Designing a minibinder for a Priestia koreensis post-transcriptional regulator

Target, a post-transcriptional regulator from Priestia koreensis: MPMYEEDYKRLLPVIQSKVEEFKLFGYGHVEFEEIWSFLCNKKWKKEKAVPPLYQAVNDVLSTKISDVMNYMTMESFKSSASTKMSDLGDLSDLFS

Starting binder: SLLDRVRRAAAKASGRIVVIFAHVLPTSITIFGFLVSSDGGETPLPWVRVKSADDAATAVKRLIREARKKGATRAVLIVRRAGDDEDDDDDD

All structures and binding outcomes here are computed predictions, not measurements.

What happens when the binder's glutamate 42 is changed to leucine, with the starting design as the template? Glu42 rests against target Pro52, Leu53 and Tyr54 and hydrogen bonds to the backbone of the last two, while its own backbone bonds to target Arg10.

Prediction: The mutant ranks lower. Leucine keeps the packing but none of the hydrogen bonds, and binder Phe32 loses touch with target Ser17. Target Leu53 and Tyr54 begin a helix, where exposed backbone groups probably need a polar partner.

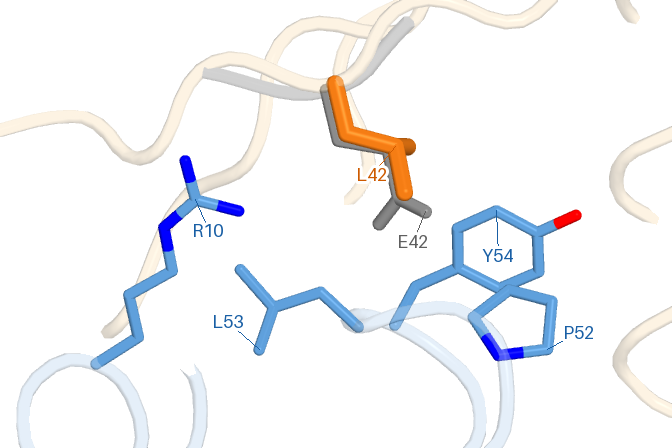
Glutamate 42 to leucine beside target Arg10, Pro52, Leu53 and Tyr54, with the old side chain gray, the new one orange and target residues blue. Each close-up shows one of several predicted models, with close polar atoms joined by dashes; the text goes by what most predictions agree on, which may be fewer bonds.

How does phenylalanine 34 to isoleucine fare? Phe34, on the binder's second strand, lies against target Leu53 and Val57.

Prediction: Binding is improved, and this mutant becomes the template. Ile34 keeps both partners and adds target Tyr54, although binder Val36 loses that contact. A compact, branched side chain suits a strand and may fit this hydrophobic patch better than a flat ring.

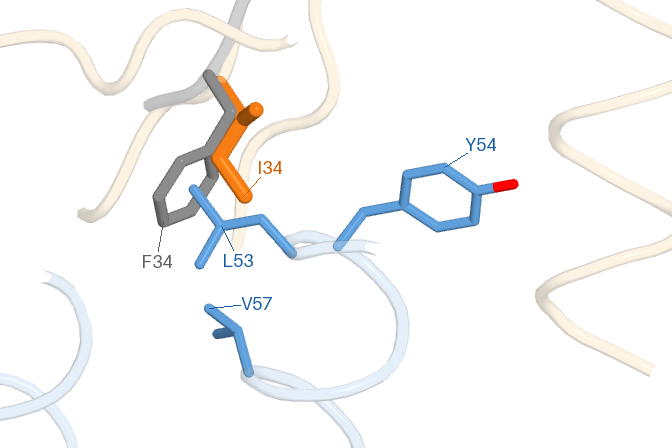
Phenylalanine 34 to isoleucine, with target Leu53, Tyr54 and Val57.

What does leucine 3 to phenylalanine do? Leu3, in the binder's first helix, touches target Tyr54.

Prediction: The ranking is about the same, so the template stays. Phe3 also touches Tyr54, and the aromatic ring apparently offers nothing beyond what leucine supplies.

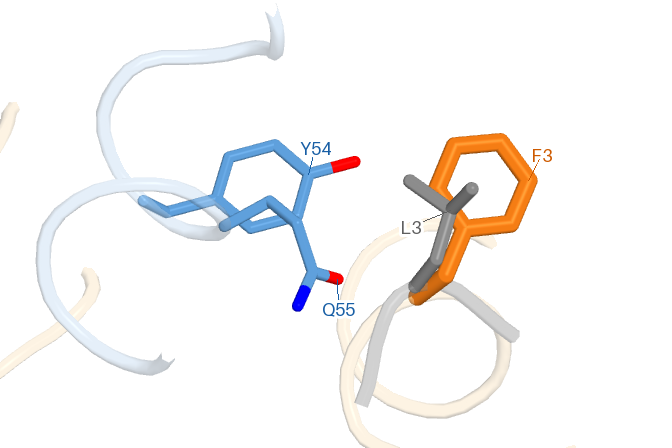
Leucine 3 to phenylalanine, with target Tyr54 and Gln55.

And next door, leucine 2 to histidine? In the template, Leu2 has no lasting contact with the target.

Prediction: Binding is essentially unchanged. His2 finds no steady partner either, which suggests that this position contributes little.

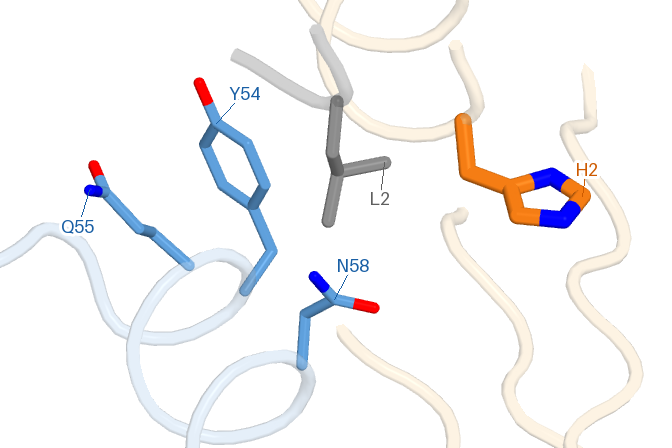
Leucine 2 to histidine, near target Tyr54, Gln55 and Asn58.

What follows from combining proline 26 to alanine with glutamate 42 to aspartate? Pro26, in a loop, sits against target Phe25. Glu42 contacts target Pro52 and Leu53 and bonds to the backbone of Leu53 and Tyr54.

Prediction: The pair ranks about level with the template. Ala26 only grazes target Leu24. The shorter Asp42 keeps its hold on Leu53 and gains a bond from its backbone to target Arg10, but loses Pro52 and Tyr54. Binder Val36 regains Tyr54. Retaining a polar link to the helix backbone may be enough.

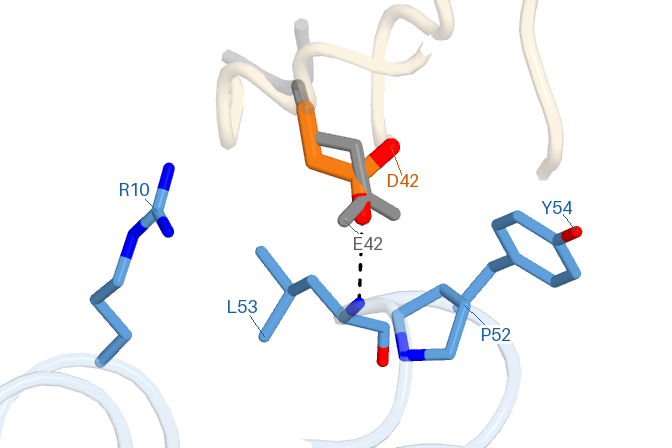
Glutamate 42 to aspartate, with target Arg10, Pro52, Leu53 and Tyr54.

How does the design respond to valine 19 to threonine? Val19, on the first strand, leans on target Tyr54.

Prediction: Binding is weaker. Thr19 has no steady target contact. Threonine has nearly the shape of valine but trades a methyl for a hydroxyl, so the position likely needs a nonpolar surface.

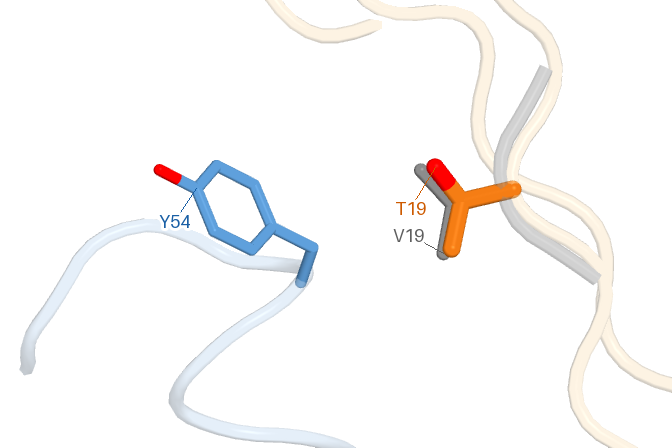
Valine 19 to threonine, with target Tyr54.

What about phenylalanine 21 to tyrosine together with phenylalanine 32 to leucine? Phe21 meets target Tyr54, Val57, Asn58 and Leu61. Phe32 covers Pro13, Val14 and Ser17 on another target helix.

Prediction: This mutant ranks lower. Tyr21 keeps its partners and adds a hydrogen bond to the Tyr54 backbone, whereas Leu32 merely brushes target Arg10, Pro13 and Val57. New bonds from binder Thr30 to target Ser17 and from the binder's Gly83 backbone to target Glu21 do not compensate. Lost packing at position 32 is a plausible cause, though the replacements are not separated.

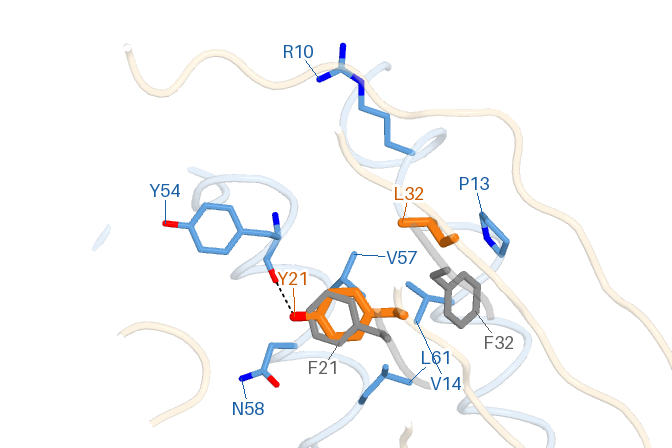
Phenylalanine 21 to tyrosine and phenylalanine 32 to leucine, with target Pro13, Val14, Tyr54, Val57, Asn58 and Leu61.

What comes of proline 44 to lysine plus isoleucine 78 to arginine? Pro44 rests on target Leu53, and Ile78, on the fifth strand, has only glancing contact with target Asn58.

Prediction: Binding is greatly reduced, and the complex cannot be modelled reliably, so no contacts explain the result. Long, charged side chains might disturb the hydrophobic interface or the binder's own fold, and either replacement could be responsible.

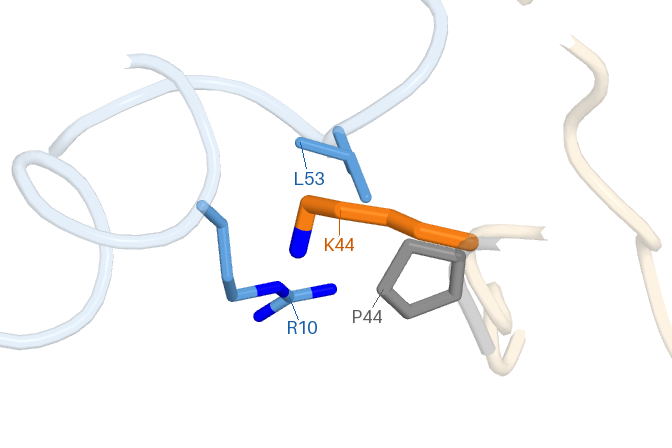
Proline 44 to lysine near target Arg10 and Leu53, with the mutant laid onto the template's pose.

Back at position 19, what does valine 19 to aspartate do? The valine's one target partner is Tyr54.

Prediction: The mutant ranks below the template. Asp19 scarcely reaches Tyr54. Both polar residues tried here give up packing on the ring, strengthening the case for a hydrophobic side chain.

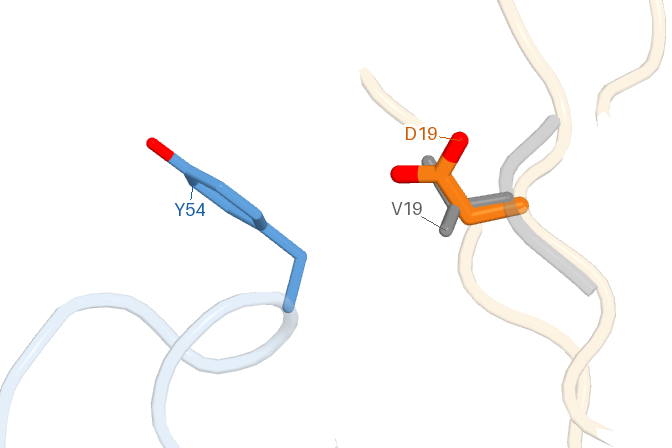
Valine 19 to aspartate, with target Tyr54.

How about valine 6 to isoleucine? Val6 contacts the same target Tyr54 from the binder's first helix.

Prediction: Binding stays about the same. Ile6 keeps the contact, and binder Val36 also touches Tyr54. There seems to be room for an extra carbon, but no reward for it.

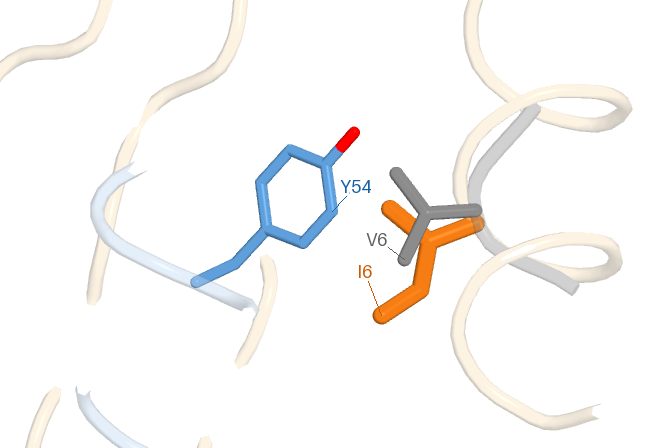
Valine 6 to isoleucine, with target Tyr54.

What happens with leucine 25 to asparagine and phenylalanine 32 to tyrosine? Leu25 lies along target Glu20, Glu21 and Leu24, and Phe32 along target Pro13, Val14 and Ser17.

Prediction: Binding is much weaker. Asn25 hydrogen bonds to Ser17 and still touches Glu21 and Leu24, but loses Glu20. Tyr32 bonds to the backbone of Pro13 and Val14 and leaves Ser17. Burying polar groups means stripping away their water, a cost these new bonds may fail to repay. This mutant alone cannot divide the blame.

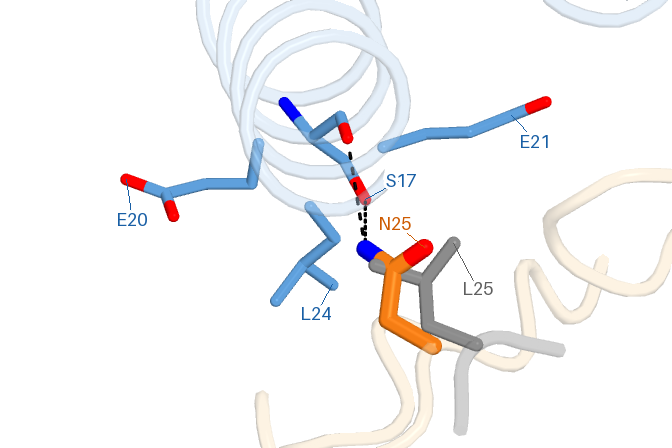
Leucine 25 to asparagine, with target Ser17, Glu20, Glu21 and Leu24.

What is the effect of glutamate 42 to glutamine? Glu42 packs against target Pro52 and Leu53 and bonds to the backbone of Leu53 and Tyr54.

Prediction: The ranking holds about steady. Gln42 preserves all this, adds packing on Tyr54 and bonds through its backbone to target Arg10. Alongside the leucine and aspartate mutants, this suggests that hydrogen bonding matters here more than charge.

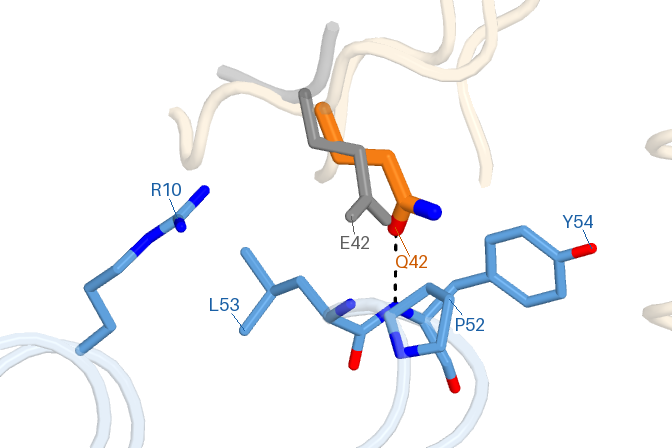
Glutamate 42 to glutamine, with target Arg10, Pro52, Leu53 and Tyr54.

Where does phenylalanine 21 to histidine, paired with aspartate 85 to glutamate, leave the design? Phe21 touches target Tyr54, Val57, Asn58 and Leu61, while Asp85, in a loop, just skims Leu61.

Prediction: It ranks about where the template does. His21 packs only against Val57 and Asn58 but bonds to the Tyr54 backbone, and Glu85 reaches target Lys64. These gains may offset the smaller ring's lost packing.

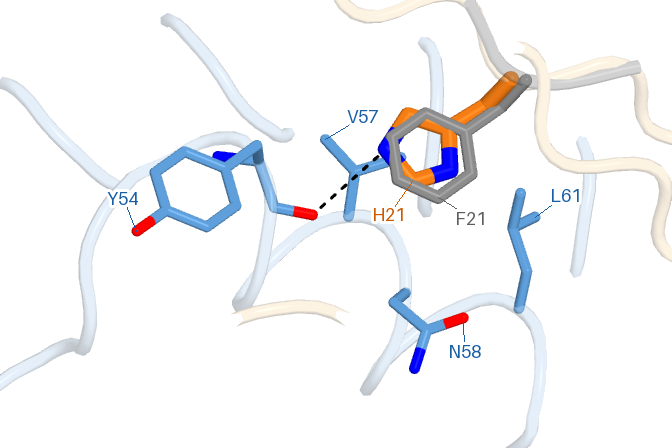
Phenylalanine 21 to histidine, with target Tyr54, Val57, Asn58 and Leu61.

What does glutamate 86 to aspartate change? Glu86, in the binder's acidic tail, has no regular target partner.

Prediction: Binding is effectively unchanged. Asp86 keeps the charge and makes only faint contact with target Lys64, as might be expected of a flexible tail.

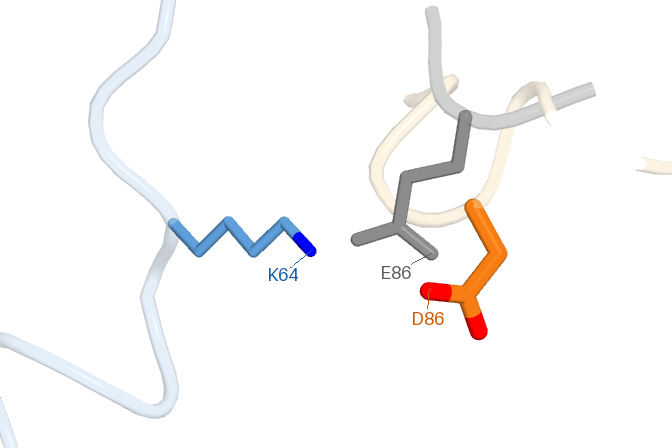
Glutamate 86 to aspartate, with target Lys64.

How does aspartate 85 to glutamate behave alone? Asp85 is only lightly in touch with target Leu61.

Prediction: Its rank is much like the template's. Glu85 again meets target Lys64, and binder Leu2 picks up target Tyr54. Pairing opposite charges seems to gain little here, which implies that His21 was tolerated largely on its own merits.

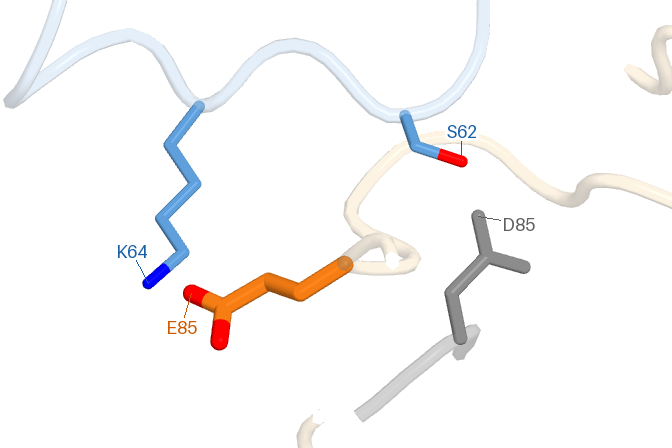
Aspartate 85 to glutamate near target Ser62 and Lys64, with the template laid onto the mutant's pose.

What results from arginine 5 to alanine with isoleucine 34 to phenylalanine? Arg5 makes no steady target contact, and Ile34 touches target Leu53, Tyr54 and Val57.

Prediction: Binding is reduced. Ala5 stays clear of the target, and Phe34 gives up Tyr54, which binder Val36 contacts again. This mirrors the earlier gain from isoleucine, making position 34 the likely cause, though Ala5 could contribute.

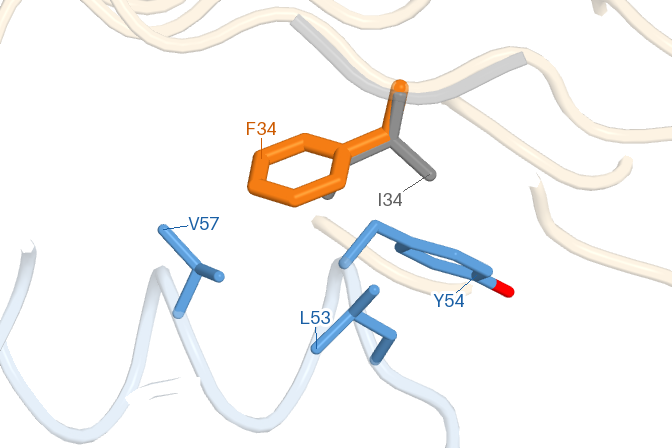
Isoleucine 34 to phenylalanine, with target Leu53, Tyr54 and Val57.

What about phenylalanine 32 to tyrosine by itself? The Phe32 ring spans target Pro13, Val14 and Ser17.

Prediction: The mutant ranks lower. Tyr32 keeps Pro13 and Val14 and bonds to the Pro13 backbone, but loses Ser17. Binder Gly83 and Asp85 gain contacts with target Glu21 and Lys64, respectively. The hydroxyl may push the ring out of its best fit. Since the drop was larger with Asn25 present, that replacement probably did harm too.

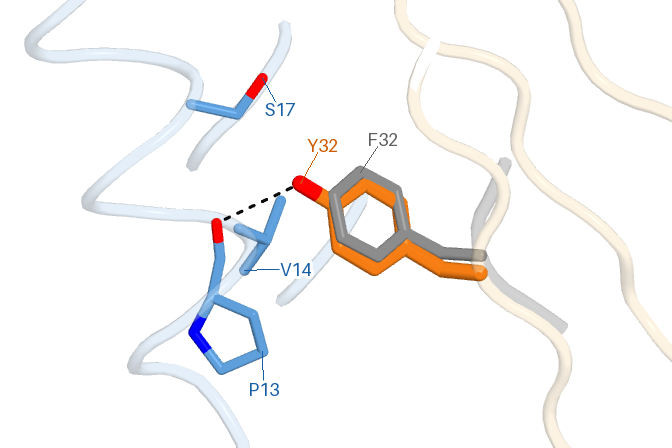
Phenylalanine 32 to tyrosine, with target Pro13, Val14 and Ser17.

How do leucine 25 to isoleucine and glutamate 86 to leucine fare together? Leu25 contacts target Glu20, Glu21 and Leu24, while Glu86 has no stable partner on the target.

Prediction: Binding shows no real change. Ile25 keeps the same partners, and Leu86 finds none. Position 25 appears to accept either hydrophobic shape.

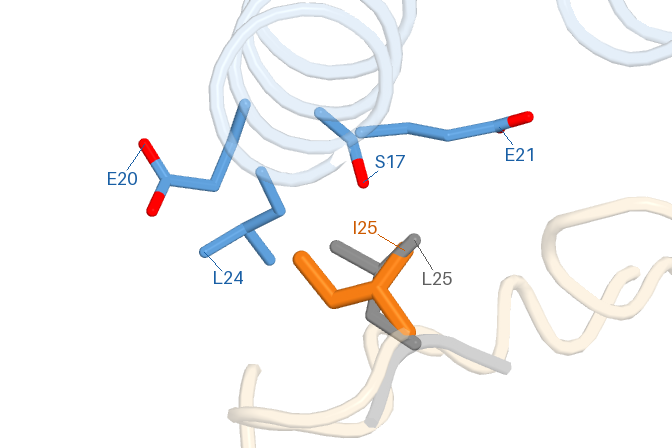
Leucine 25 to isoleucine, with target Ser17, Glu20, Glu21 and Leu24.

What happens with alanine 11 to lysine and arginine 80 to histidine? Ala11, in the first helix, has no steady target contact. Arg80 hydrogen bonds to target Asn58 and Ser62 and lies against Leu61.

Prediction: Binding is stronger, and this mutant becomes the template. Lys11 remains off the interface. His80 keeps the Asn58 bond and the Leu61 contact, and packs against Ser62 instead of bonding to it. A compact ring may settle here more easily than flexible arginine, or lysine may benefit the binder's helix, but neither replacement is tested alone.

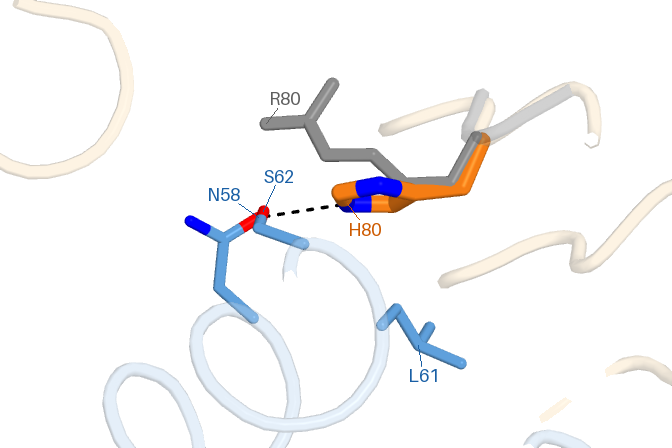
Arginine 80 to histidine, with target Asn58, Leu61 and Ser62.

This is the best design overall. It carries Lys11, Ile34 and His80, ranks higher than the start and has a confidently predicted interface.

Final binder: SLLDRVRRAAKKASGRIVVIFAHVLPTSITIFGILVSSDGGETPLPWVRVKSADDAATAVKRLIREARKKGATRAVLIVHRAGDDEDDDDDD

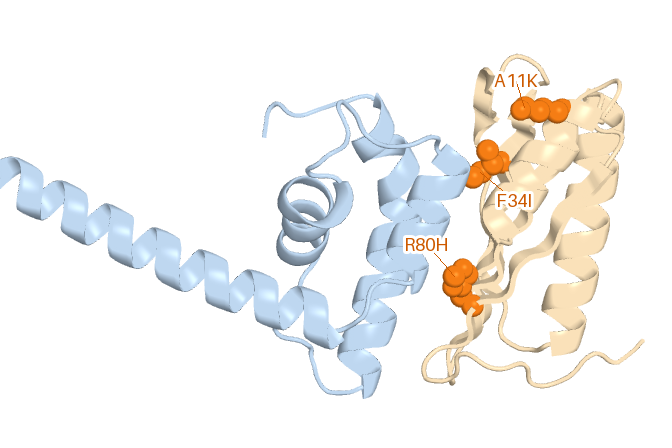
The whole final complex, with the target pale blue, the binder pale orange and side chains that differ from the start as orange spheres.

For this target, the predictions favor hydrophobic coverage of the helix bearing Leu53, Tyr54, Val57 and Leu61. On the binder, that means isoleucine over phenylalanine at 34, valine at 19, nonpolar residues at 3 and 6, and a ring at 21, where histidine can stand in for phenylalanine. Position 42 needs a hydrogen-bonding side chain for the start of that helix, and histidine at 80, accompanied by Lys11, suits target Asn58 and Ser62.

Against the target helix running from Pro13 to Phe25, the predictions favor phenylalanine at binder position 32 and leucine or isoleucine at 25. Binder His23 bonds to target Ser17 and Glu21 in both the starting and final models, but was never varied. The changes to avoid are polar residues at 19, leucine at 42, tyrosine at 32, particularly with asparagine at 25, and the pairs Tyr21 with Leu32 and Lys44 with Arg78. The replacements tried in the acidic tail offer little, and extra hydrogen bonds do not by themselves improve predicted binding.